Antibody substitutions against a DUF6504 domain-containing protein

The target is a DUF6504 domain-containing protein from Candidatus Hakubella thermalkaliphila.

Target sequence: MSKLYHEPIEVEFTKDGFRSFRWRGNYYRIQRVCGLWRERHGWWAQEGEVERLHLRVEAHNQGIYDLYRDRTKGRWYLERIWD

Starting antibody Fv, numbered sequentially along each chain: VH: DVQLQESGPSLVKPSQTLSLTCSVTGDTDIFDIWSWIRKFPGNRLEYMGYVFLSSITFYNPSLKSRISITRDTSKNQYYLDLNSVTTEDTATYYCANDLLDYWGQGTLVTVSA VL: DIVLTQSPATLSVTPGNSVSLSCRASQSVGTNLHWYQQKSHESPRLLIKYASTRHSGIPSRFSGSGSGTDFTLSINSVETEDFGMYFCQQSRIQNYTFGGGTKLEIK

Modelled complex:
């Protein structure tokens, strides 16, 4: 079961990797990165395709989150929460 | 816009560690994926693994604990270490960037007594 | 692991004719399927990314189609420089995998 959001998040990277993200005022510490892939989005649209870098992460609460970075603006978003 | 070049030994003895360096020049992004791929005799390609953000790694399960991929951002280099090699590790090794759209020239490594 | 099955293994063609190469995935990879060309003594060269997007500098005679599990690379009016190996590769699910390749050779 999953829910789609596509909402902006704030991310924190350290020299040791991806530390955390914040969404709707809540803090989510990353325990591990479960997946990494790139995807073209909007390939059907005339305004052109947007390339996204996707991460699936497990947070401290054991929740699974799909995040992505928009290549054009470098902004990060919460795409999906699993469970 | 990115150039990659593999370097390291062309001959390694069984049971030793194969160590390769990928030197990178050009425009890179902190969120680039830095990969190692090898091509066996007979034209079979195998994805070996990547490093991301200097410390997040993925390793092909078939290589298990034998493989280590690390990055030195100050030198624009990343590395492959493959320990306990056998003759079955004889292959051409490539480093590649991001969506595998930039590849090094490849380096043939022969594992032989 | 996702198995990518390429067919045929070898394809003999007279220059000027058109060909299609098949890649089938053991489970859906969406559009995260890419095509590479490798000539003797060269590194792989990216031809098509995301199933159908031609990479910069690739001649228009190369095109790709498909999504999910069935993918095709088409070469319209094959030229002598097109002979070599062709590989598909999926990047949707770790471990990333390559197909076994199709050898394109002169008839």
């Amino acid at each position: 079961m999953s829910k789609l959001y596509h909402e902006p998040i704030e991310v924190e990277f350290t020299k040791d990797g991806f530390r955390s993200f914040r969404w709707r005022g809540n803090y989510y510490r990353i325990q591990r990165v479960c997946g990494l892939w790139r995807e073209r989005h909007g390939w059907w649209a005339q305004e052109g395709e947007v390339e996204r870098l996707h991460l699936r992460v497990e947070a401290h609460n054991q929740g699974i989150y799909d995040l992505y970075r928009d290549r054009t603006k470098g902004r990060w978003y919460l795409e999906r929460i699993w469970d | 816009d990115v150039q990659l070049q593999e370097s390291g030994p062309s001959l390694v003895k069984p049971s030793q560690t194969l160590s390769l360096t990928c030197s990178v020049t050009g425009d890179t992004d902190i969120f680039d994926i830095w990969s190692w791929i090898r091509k066996f005799p007979g034209n079979r390609l195998e994805y070996m693994g990547y490093v991301f953000l200097s410390s997040i790694t993925f390793y092909n399960p078939s290589l298990k604990s034998r493989i280590s991929i690390t990055r030195d951002t100050s030198k624009n280099q990343y590395y492959l270490d493959l320990n306990s090699v056998t003759t079955e590790d004889t292959a051409t090794y490539y480093c590649a960037n991001d969506l595998l759209d930039y590849w090094g020239q490849g380096t043939l490594v022969t594992v032989s007594a | 692991d996702i198995v990518l099955t390429q067919s045929p293994a070898t394809l003999s063609v007279t220059p000027g004719n058109s060909v299609s190469l098949s890649c089938r995935a053991s489970q859906s990879v969406g559009t995260n399927l890419h095509w590479y060309q490798q000539k003797s003594h060269e590194s792989p060269r990216l031809l098509i990314k995301y199933a159908s997007t031609r990479h910069s500098g690739i001649p228009s005679r190369f095109s790709g189609s498909g999504s999910g599990t069935d993918f095709t690379l088409s070469i319209n009016s094959v030229e002598t420089e097109d002979f070599g190996m062709y590989f598909c590769q999926q990047s949707r699910i770790q471990n990333y995998t390559f197909g076994g390749g199709t050898k394109l050779e002169i008839k």

All structures and binding outcomes here are computed predictions, not assay measurements.

Round 1. The substitutions are heavy Ile30Arg, heavy Ile33Leu and light Ser91Asn. Ile30 has no steady contact, Ile33 packs against target Leu36, and Ser91 grazes target Trp37. Once these are in place, the binder is predicted to bind more tightly. Arg30 brushes target Thr72, Leu33 and Asn91 keep the old contacts, and heavy Asp32 gains a salt bridge to target Arg69, although heavy Phe31 loses contacts. This variant becomes the incumbent, the design that is built upon until another outperforms it.

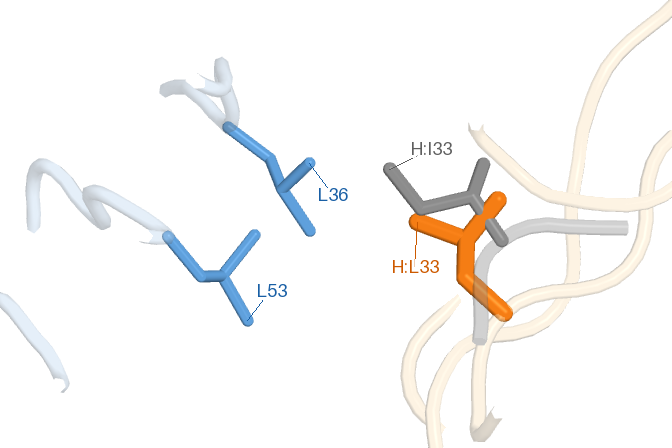
Heavy Ile33Leu near target Leu36 and Leu53, with the old side chain gray, the new one orange and target residues blue. Here and below, any dashes link polar atoms that lie close in one sampled model; only those that persist from model to model count as bonds in the text.

Round 2. Heavy Asp32Trp replaces a residue salt-bridged to target Arg38 and Arg69, and light Asn32Trp one hydrogen-bonded to the Arg38 backbone. The pair renders the binder far less potent in predicted binding, and the incumbent stays. No reliable pose emerges. Bulky indoles probably suit these polar sites poorly.

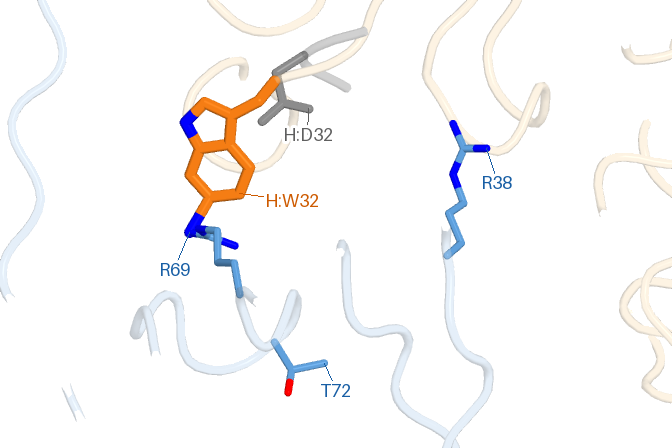
Heavy Asp32Trp with target Arg38, Arg69 and Thr72.

Round 3. Heavy Arg30Ile and Leu33Ile restore the starting residues where Arg30 brushes target Thr72 and Leu33 packs against target Leu36. In their presence, predicted binding appears essentially unaffected, and the incumbent stays. Ile33 still meets Leu36, while Ile30 has no steady partner. Since this variant differs from the start only by light Ser91Asn, that substitution likely accounts for the first gain, though its faint contact does not explain why.

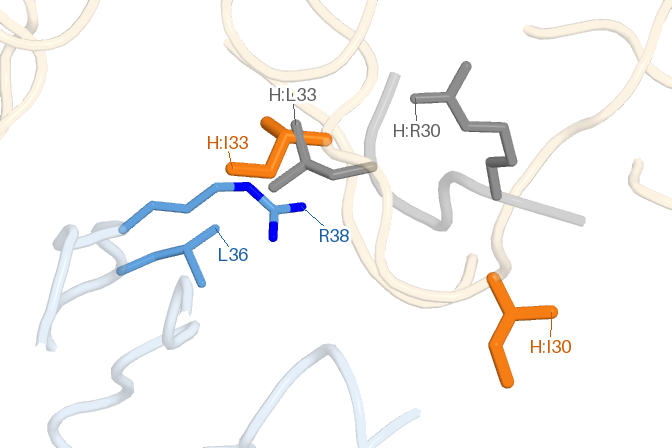
Heavy Leu33Ile and Arg30Ile with target Leu36 and Arg38.

Round 4. The substitutions are heavy Ser55Lys, heavy Asp98Glu and light Asn91His. Ser55 hydrogen-bonds to the backbone of target Lys15 and Gly17, Asp98 pairs with target Arg38, and Asn91 grazes target Trp37. Once they are made, the binder is predicted to bind more loosely, so none is kept. Glu98 and His91 preserve the old contacts. Lys55 trades its backbone bonds for a salt bridge to target Asp16, possibly a poor exchange.

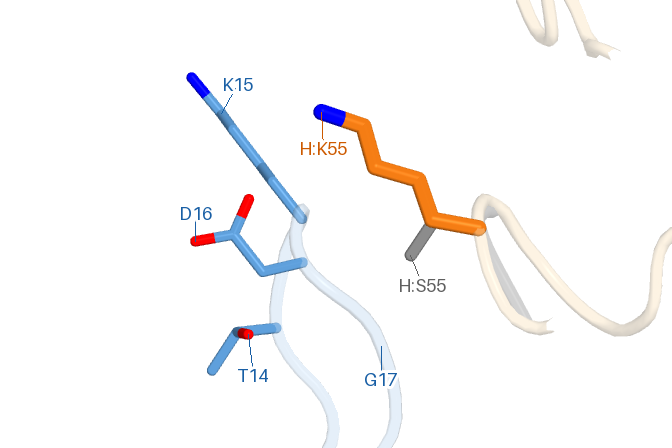
Heavy Ser55Lys beside target Thr14, Lys15, Asp16 and Gly17.

Round 5. Heavy Asp29Leu alters a residue just within reach of target Lys73, and light Tyr96Val one hydrogen-bonded to the backbone of target Leu36. Together they render the binder much less potent in predicted binding and are dropped. The model finds no dependable pose. Valine lacks tyrosine's reach and hydroxyl, a plausible but unisolated cause.

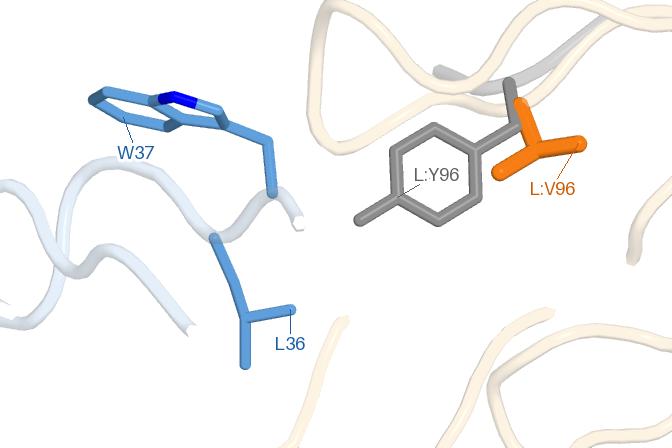
Light Tyr96Val, laid onto the incumbent's pose, with target Leu36 and Trp37.

Round 6. Heavy Asp29Trp changes the same marginal neighbor of target Lys73, while light Thr53Val removes a hydrogen bond to target Arg40. In their presence, predicted binding appears enhanced, and the variant becomes the incumbent. Trp29 only skims target Thr72, and Val53 packs against Arg40. Valine has threonine's shape and may suit the arginine's aliphatic stem, but either substitution could be responsible.

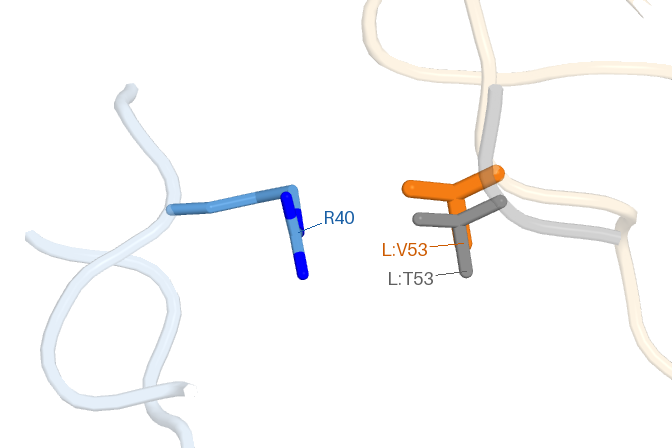
Light Thr53Val with target Arg40.

Round 7. Heavy Tyr50His and Leu53Phe replace residues resting on target Leu36 and Phe13, respectively. Once both are introduced, the binder is predicted to bind far more loosely, and the incumbent stands. The pose becomes uncertain. Histidine may be too polar beside Leu36, or the added ring too bulky beside Phe13.

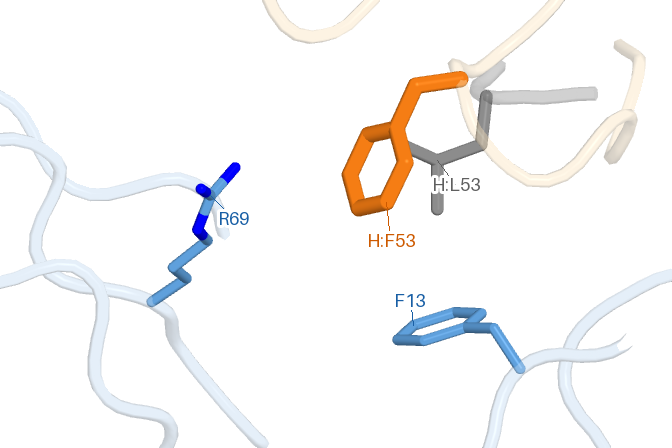
Heavy Leu53Phe with target Phe13 and Arg69.

Round 8. Heavy Leu99Glu alters a residue packed against target Arg38 and Glu51. Light Arg92Glu alters one lying on target Trp37, near the like-charged target Arg56. These render the binder far less potent in predicted binding and are discarded. No credible pose remains. Any relief of repulsion at Arg56 may be outweighed by an acid near Glu51 or by lost packing on Trp37.

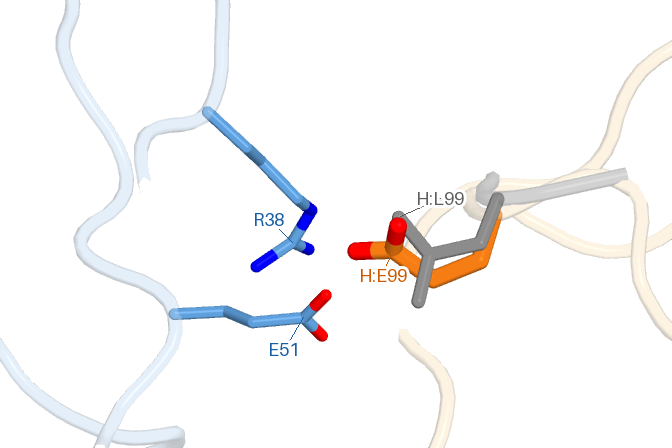
Heavy Leu99Glu, laid onto the incumbent's pose, with target Arg38 and Glu51.

Round 9. Light Asn91Ile and Tyr96Trp change a slight contact with target Leu36 and Trp37 and the hydrogen bond to the Leu36 backbone. In their presence, predicted binding appears greatly diminished, so the incumbent remains. The complex cannot be placed with confidence. As in round 5, the tyrosine hydroxyl is gone, which suggests it matters, although Asn91 is lost too.

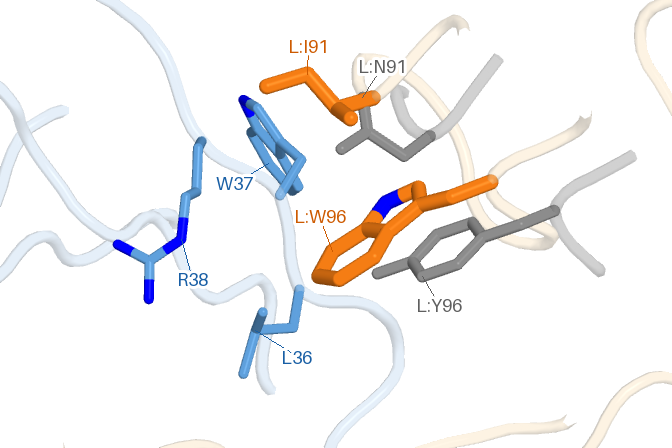
Light Tyr96Trp and Asn91Ile with target Leu36, Trp37 and Arg38.

Round 10. Heavy Trp29Asp reverts a residue skimming target Thr72, and heavy Tyr50Ile replaces a ring packed against target Leu36. Once they are in place, the binder is predicted to bind more tightly, giving a new incumbent. Asp29 forms a salt bridge with target Lys73, while Ile50 hardly reaches Leu36. Heavy Leu33 gains packing on target Leu53, and heavy Phe52 on target Phe13. The smaller residue at 50 may let its neighbors settle, though the new ion pair could also contribute.

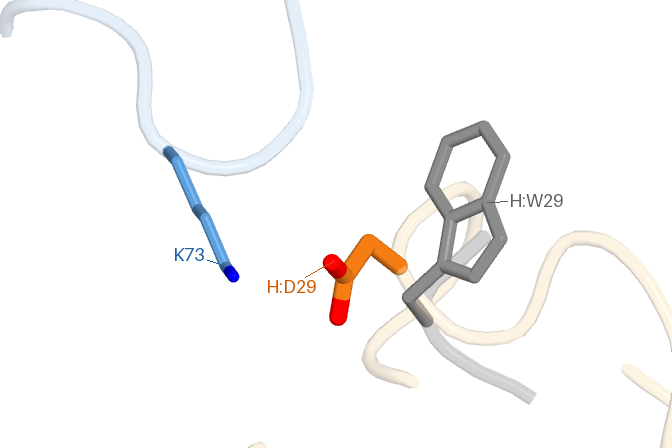
Heavy Trp29Asp with target Lys73.

Round 11. Heavy Ser55His replaces the partner of the target's Lys15 and Gly17 backbone, and light Arg92Lys the residue lying on target Trp37. They render the binder less potent in predicted binding and are not kept. His55 retains the Lys15 bond and packs on target Asp16 but misses Gly17, and Lys92 only grazes Trp37. Serine probably fits this backbone more closely, and a flat guanidinium may cover an indole better than an amine does.

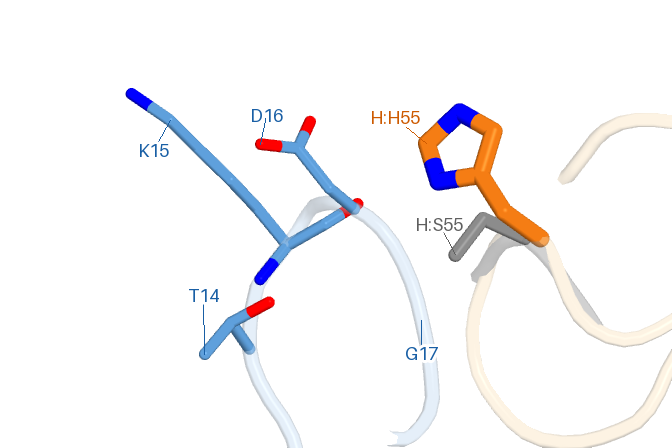
Heavy Ser55His beside target Thr14, Lys15, Asp16 and Gly17.

Round 12. Heavy Leu33Lys changes a residue packed against target Leu36 and Leu53. Light Tyr50His changes one that lies against target Arg40 and hydrogen-bonds to target Glu51. In their presence, predicted binding appears sharply diminished, and the incumbent holds. No trustworthy pose is found. A charge among leucines is likely costly, and histidine may fall short of Glu51.

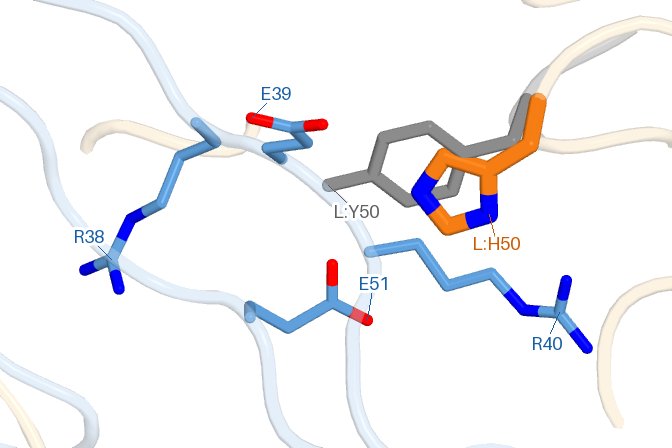
Light Tyr50His, laid onto the incumbent's pose, with target Arg38, Glu39, Arg40 and Glu51.

Round 13. The substitutions are heavy Phe52Leu, heavy Phe58Met and light Gln94Ile. Phe52 contacts target Phe13, Leu36, Leu53, Leu55, Arg69 and Trp76, Phe58 covers the target strand from Val33 to Leu36, and Gln94 brushes Leu36. Once they are made, the binder is predicted to bind much more loosely, so all are dropped. Leu52 reaches only target Leu53 and Leu55, and Met58 only Val33 and Leu36. New packing by Ile94 on target Gly35 and Leu36 apparently cannot replace the two rings.

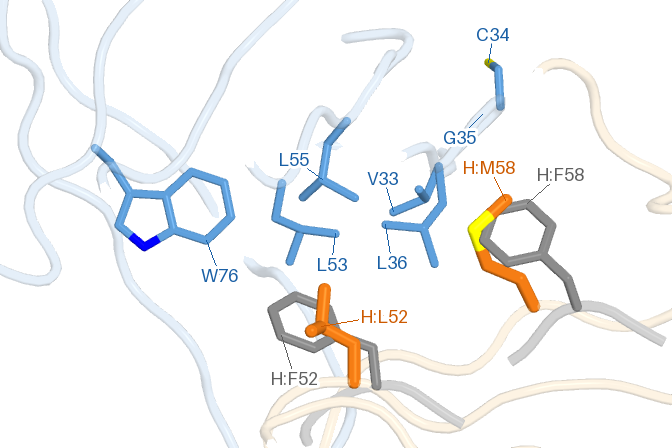
Heavy Phe52Leu and Phe58Met with target Val33, Cys34, Gly35, Leu36, Leu53, Leu55 and Trp76.

Round 14. Heavy Asp29Asn neutralizes the partner of target Lys73, and heavy Leu33Arg replaces the contact with target Leu36 and Leu53. The pair renders the binder far less potent in predicted binding and is set aside. No pose is well supported. Since an earlier incumbent had an uncharged residue at 29, a cation in the nonpolar site at 33 is the likelier cause.

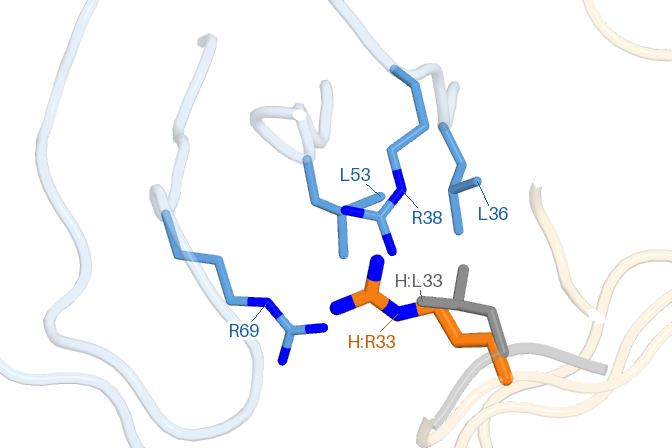
Heavy Leu33Arg, laid onto the incumbent's pose, with target Leu36, Arg38, Leu53 and Arg69.

Round 15. Heavy Phe52Ser removes the ring from the target's hydrophobic patch, and light Lys49Thr removes a framework salt bridge to target Glu51. In their presence, predicted binding appears strongly diminished, and the incumbent stays. The pose shifts, leaving Ser52 without a steady contact and Thr49 against target Trp43. The ring probably anchors the binder's orientation, though the ion pair may help.

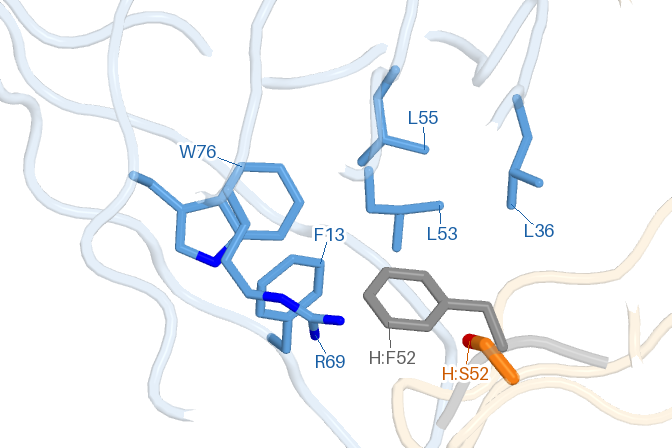
Heavy Phe52Ser with target Phe13, Leu36, Leu53, Leu55, Arg69 and Trp76.

Round 16. Heavy Ile50Val shortens a residue at the edge of target Leu36, and heavy Ile56Pro replaces one packed against target Phe13, Gly17, Phe18 and Val33. Once both are present, the binder is predicted to bind far more loosely, and neither is kept. Neither new residue holds a steady contact, and heavy Phe52 leaves the target's leucines. Proline may distort the loop that carries both Phe52 and position 56.

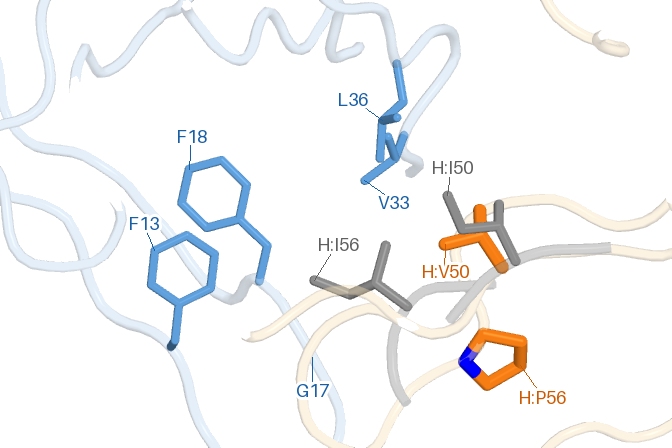
Heavy Ile56Pro and Ile50Val with target Phe13, Gly17, Phe18, Val33 and Leu36.

Round 17. The substitutions are heavy Arg30Ile, heavy Asp98Ser and light Asn95Leu. The Arg30 backbone hydrogen-bonds to target Thr72, Asp98 pairs with target Arg38, and Asn95 has no steady partner. They render the binder much less potent in predicted binding, leaving the incumbent in place. Ser98 offers Arg38 only a hydrogen bond, and Ile30 and Leu95 make no lasting contact. Ile30 was tolerated in round 3, which points to the lost charge or an indirect effect of Leu95.

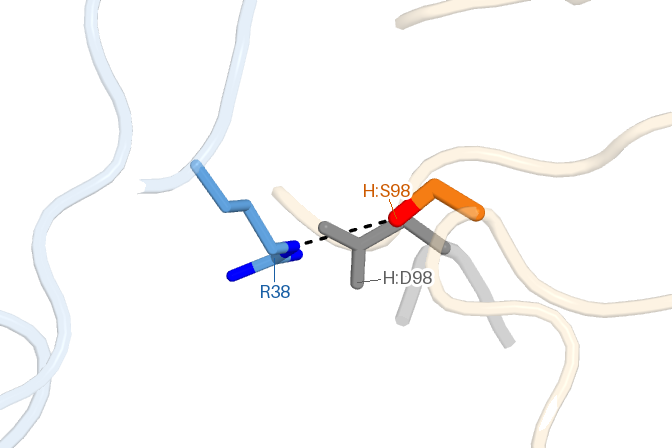
Heavy Asp98Ser with target Arg38.

Round 18. Heavy Leu99Tyr enlarges the residue against target Arg38 and Glu51, and light Arg92Leu replaces the one on target Trp37. In their presence, predicted binding appears greatly diminished, and both are dropped. Tyr99 adds a hydrogen bond to Arg38, but Leu92 scarcely meets Trp37, and heavy Leu33 and Phe52 lose target Leu36. The new bond seems not to repay the lost packing.

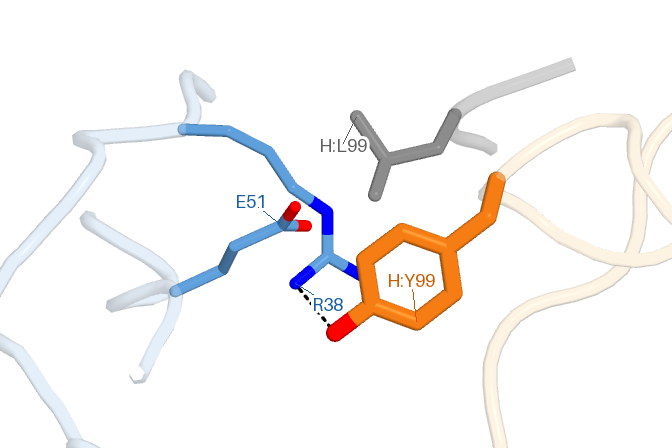
Heavy Leu99Tyr with target Arg38 and Glu51.

The best design is the incumbent from round 10, predicted to bind far better than the start and with a confidently modelled interface. It carries heavy Ile30Arg, Ile33Leu and Tyr50Ile, and light Ser91Asn and Thr53Val.

Final sequence: VH: DVQLQESGPSLVKPSQTLSLTCSVTGDTDRFDLWSWIRKFPGNRLEYMGIVFLSSITFYNPSLKSRISITRDTSKNQYYLDLNSVTTEDTATYYCANDLLDYWGQGTLVTVSA VL: DIVLTQSPATLSVTPGNSVSLSCRASQSVGTNLHWYQQKSHESPRLLIKYASVRHSGIPSRFSGSGSGTDFTLSINSVETEDFGMYFCQQNRIQNYTFGGGTKLEIK

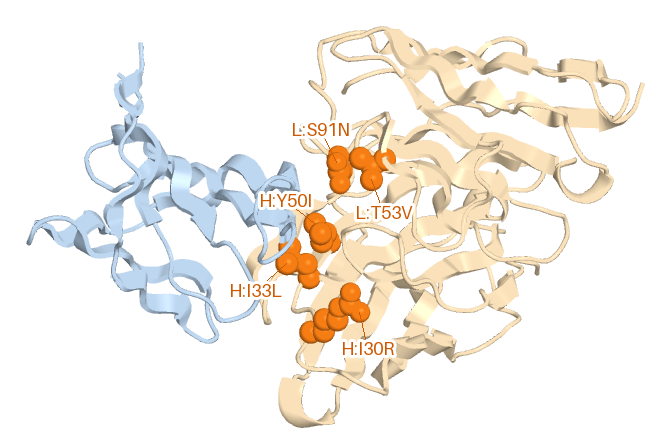
The final complex, with the target pale blue, the binder pale orange and side chains that differ from the start as orange spheres.

The predictions favor nonpolar cover for the target's patch of Phe13, Val33, Leu36, Leu53, Leu55 and Trp76. On the heavy chain, that means phenylalanine at 52 and 58, leucine or isoleucine at 33, leucine at 53, and isoleucine at 50 and 56. Around the patch they favor complementary charges, with heavy Asp29, Asp32 and Asp98 facing target Lys73, Arg69 and Arg38, and light Lys49 facing target Glu51.

The target's exposed backbone is best met by heavy Ser55, light Asn32 and light Tyr96. Heavy Leu99 and light Tyr50 and Val53 pack around target Arg38, Arg40 and Glu51. Light Arg92 is preferred on target Trp37 despite the nearby like charge, with asparagine beside it at 91.

The predictions disfavor cations at heavy 33, smaller residues at heavy 52, larger ones at heavy 55, proline at heavy 56, and loss of the backbone hydrogen bonds. Because these substitutions were tried in combination, each preference is an inference, firmest where several rounds agree.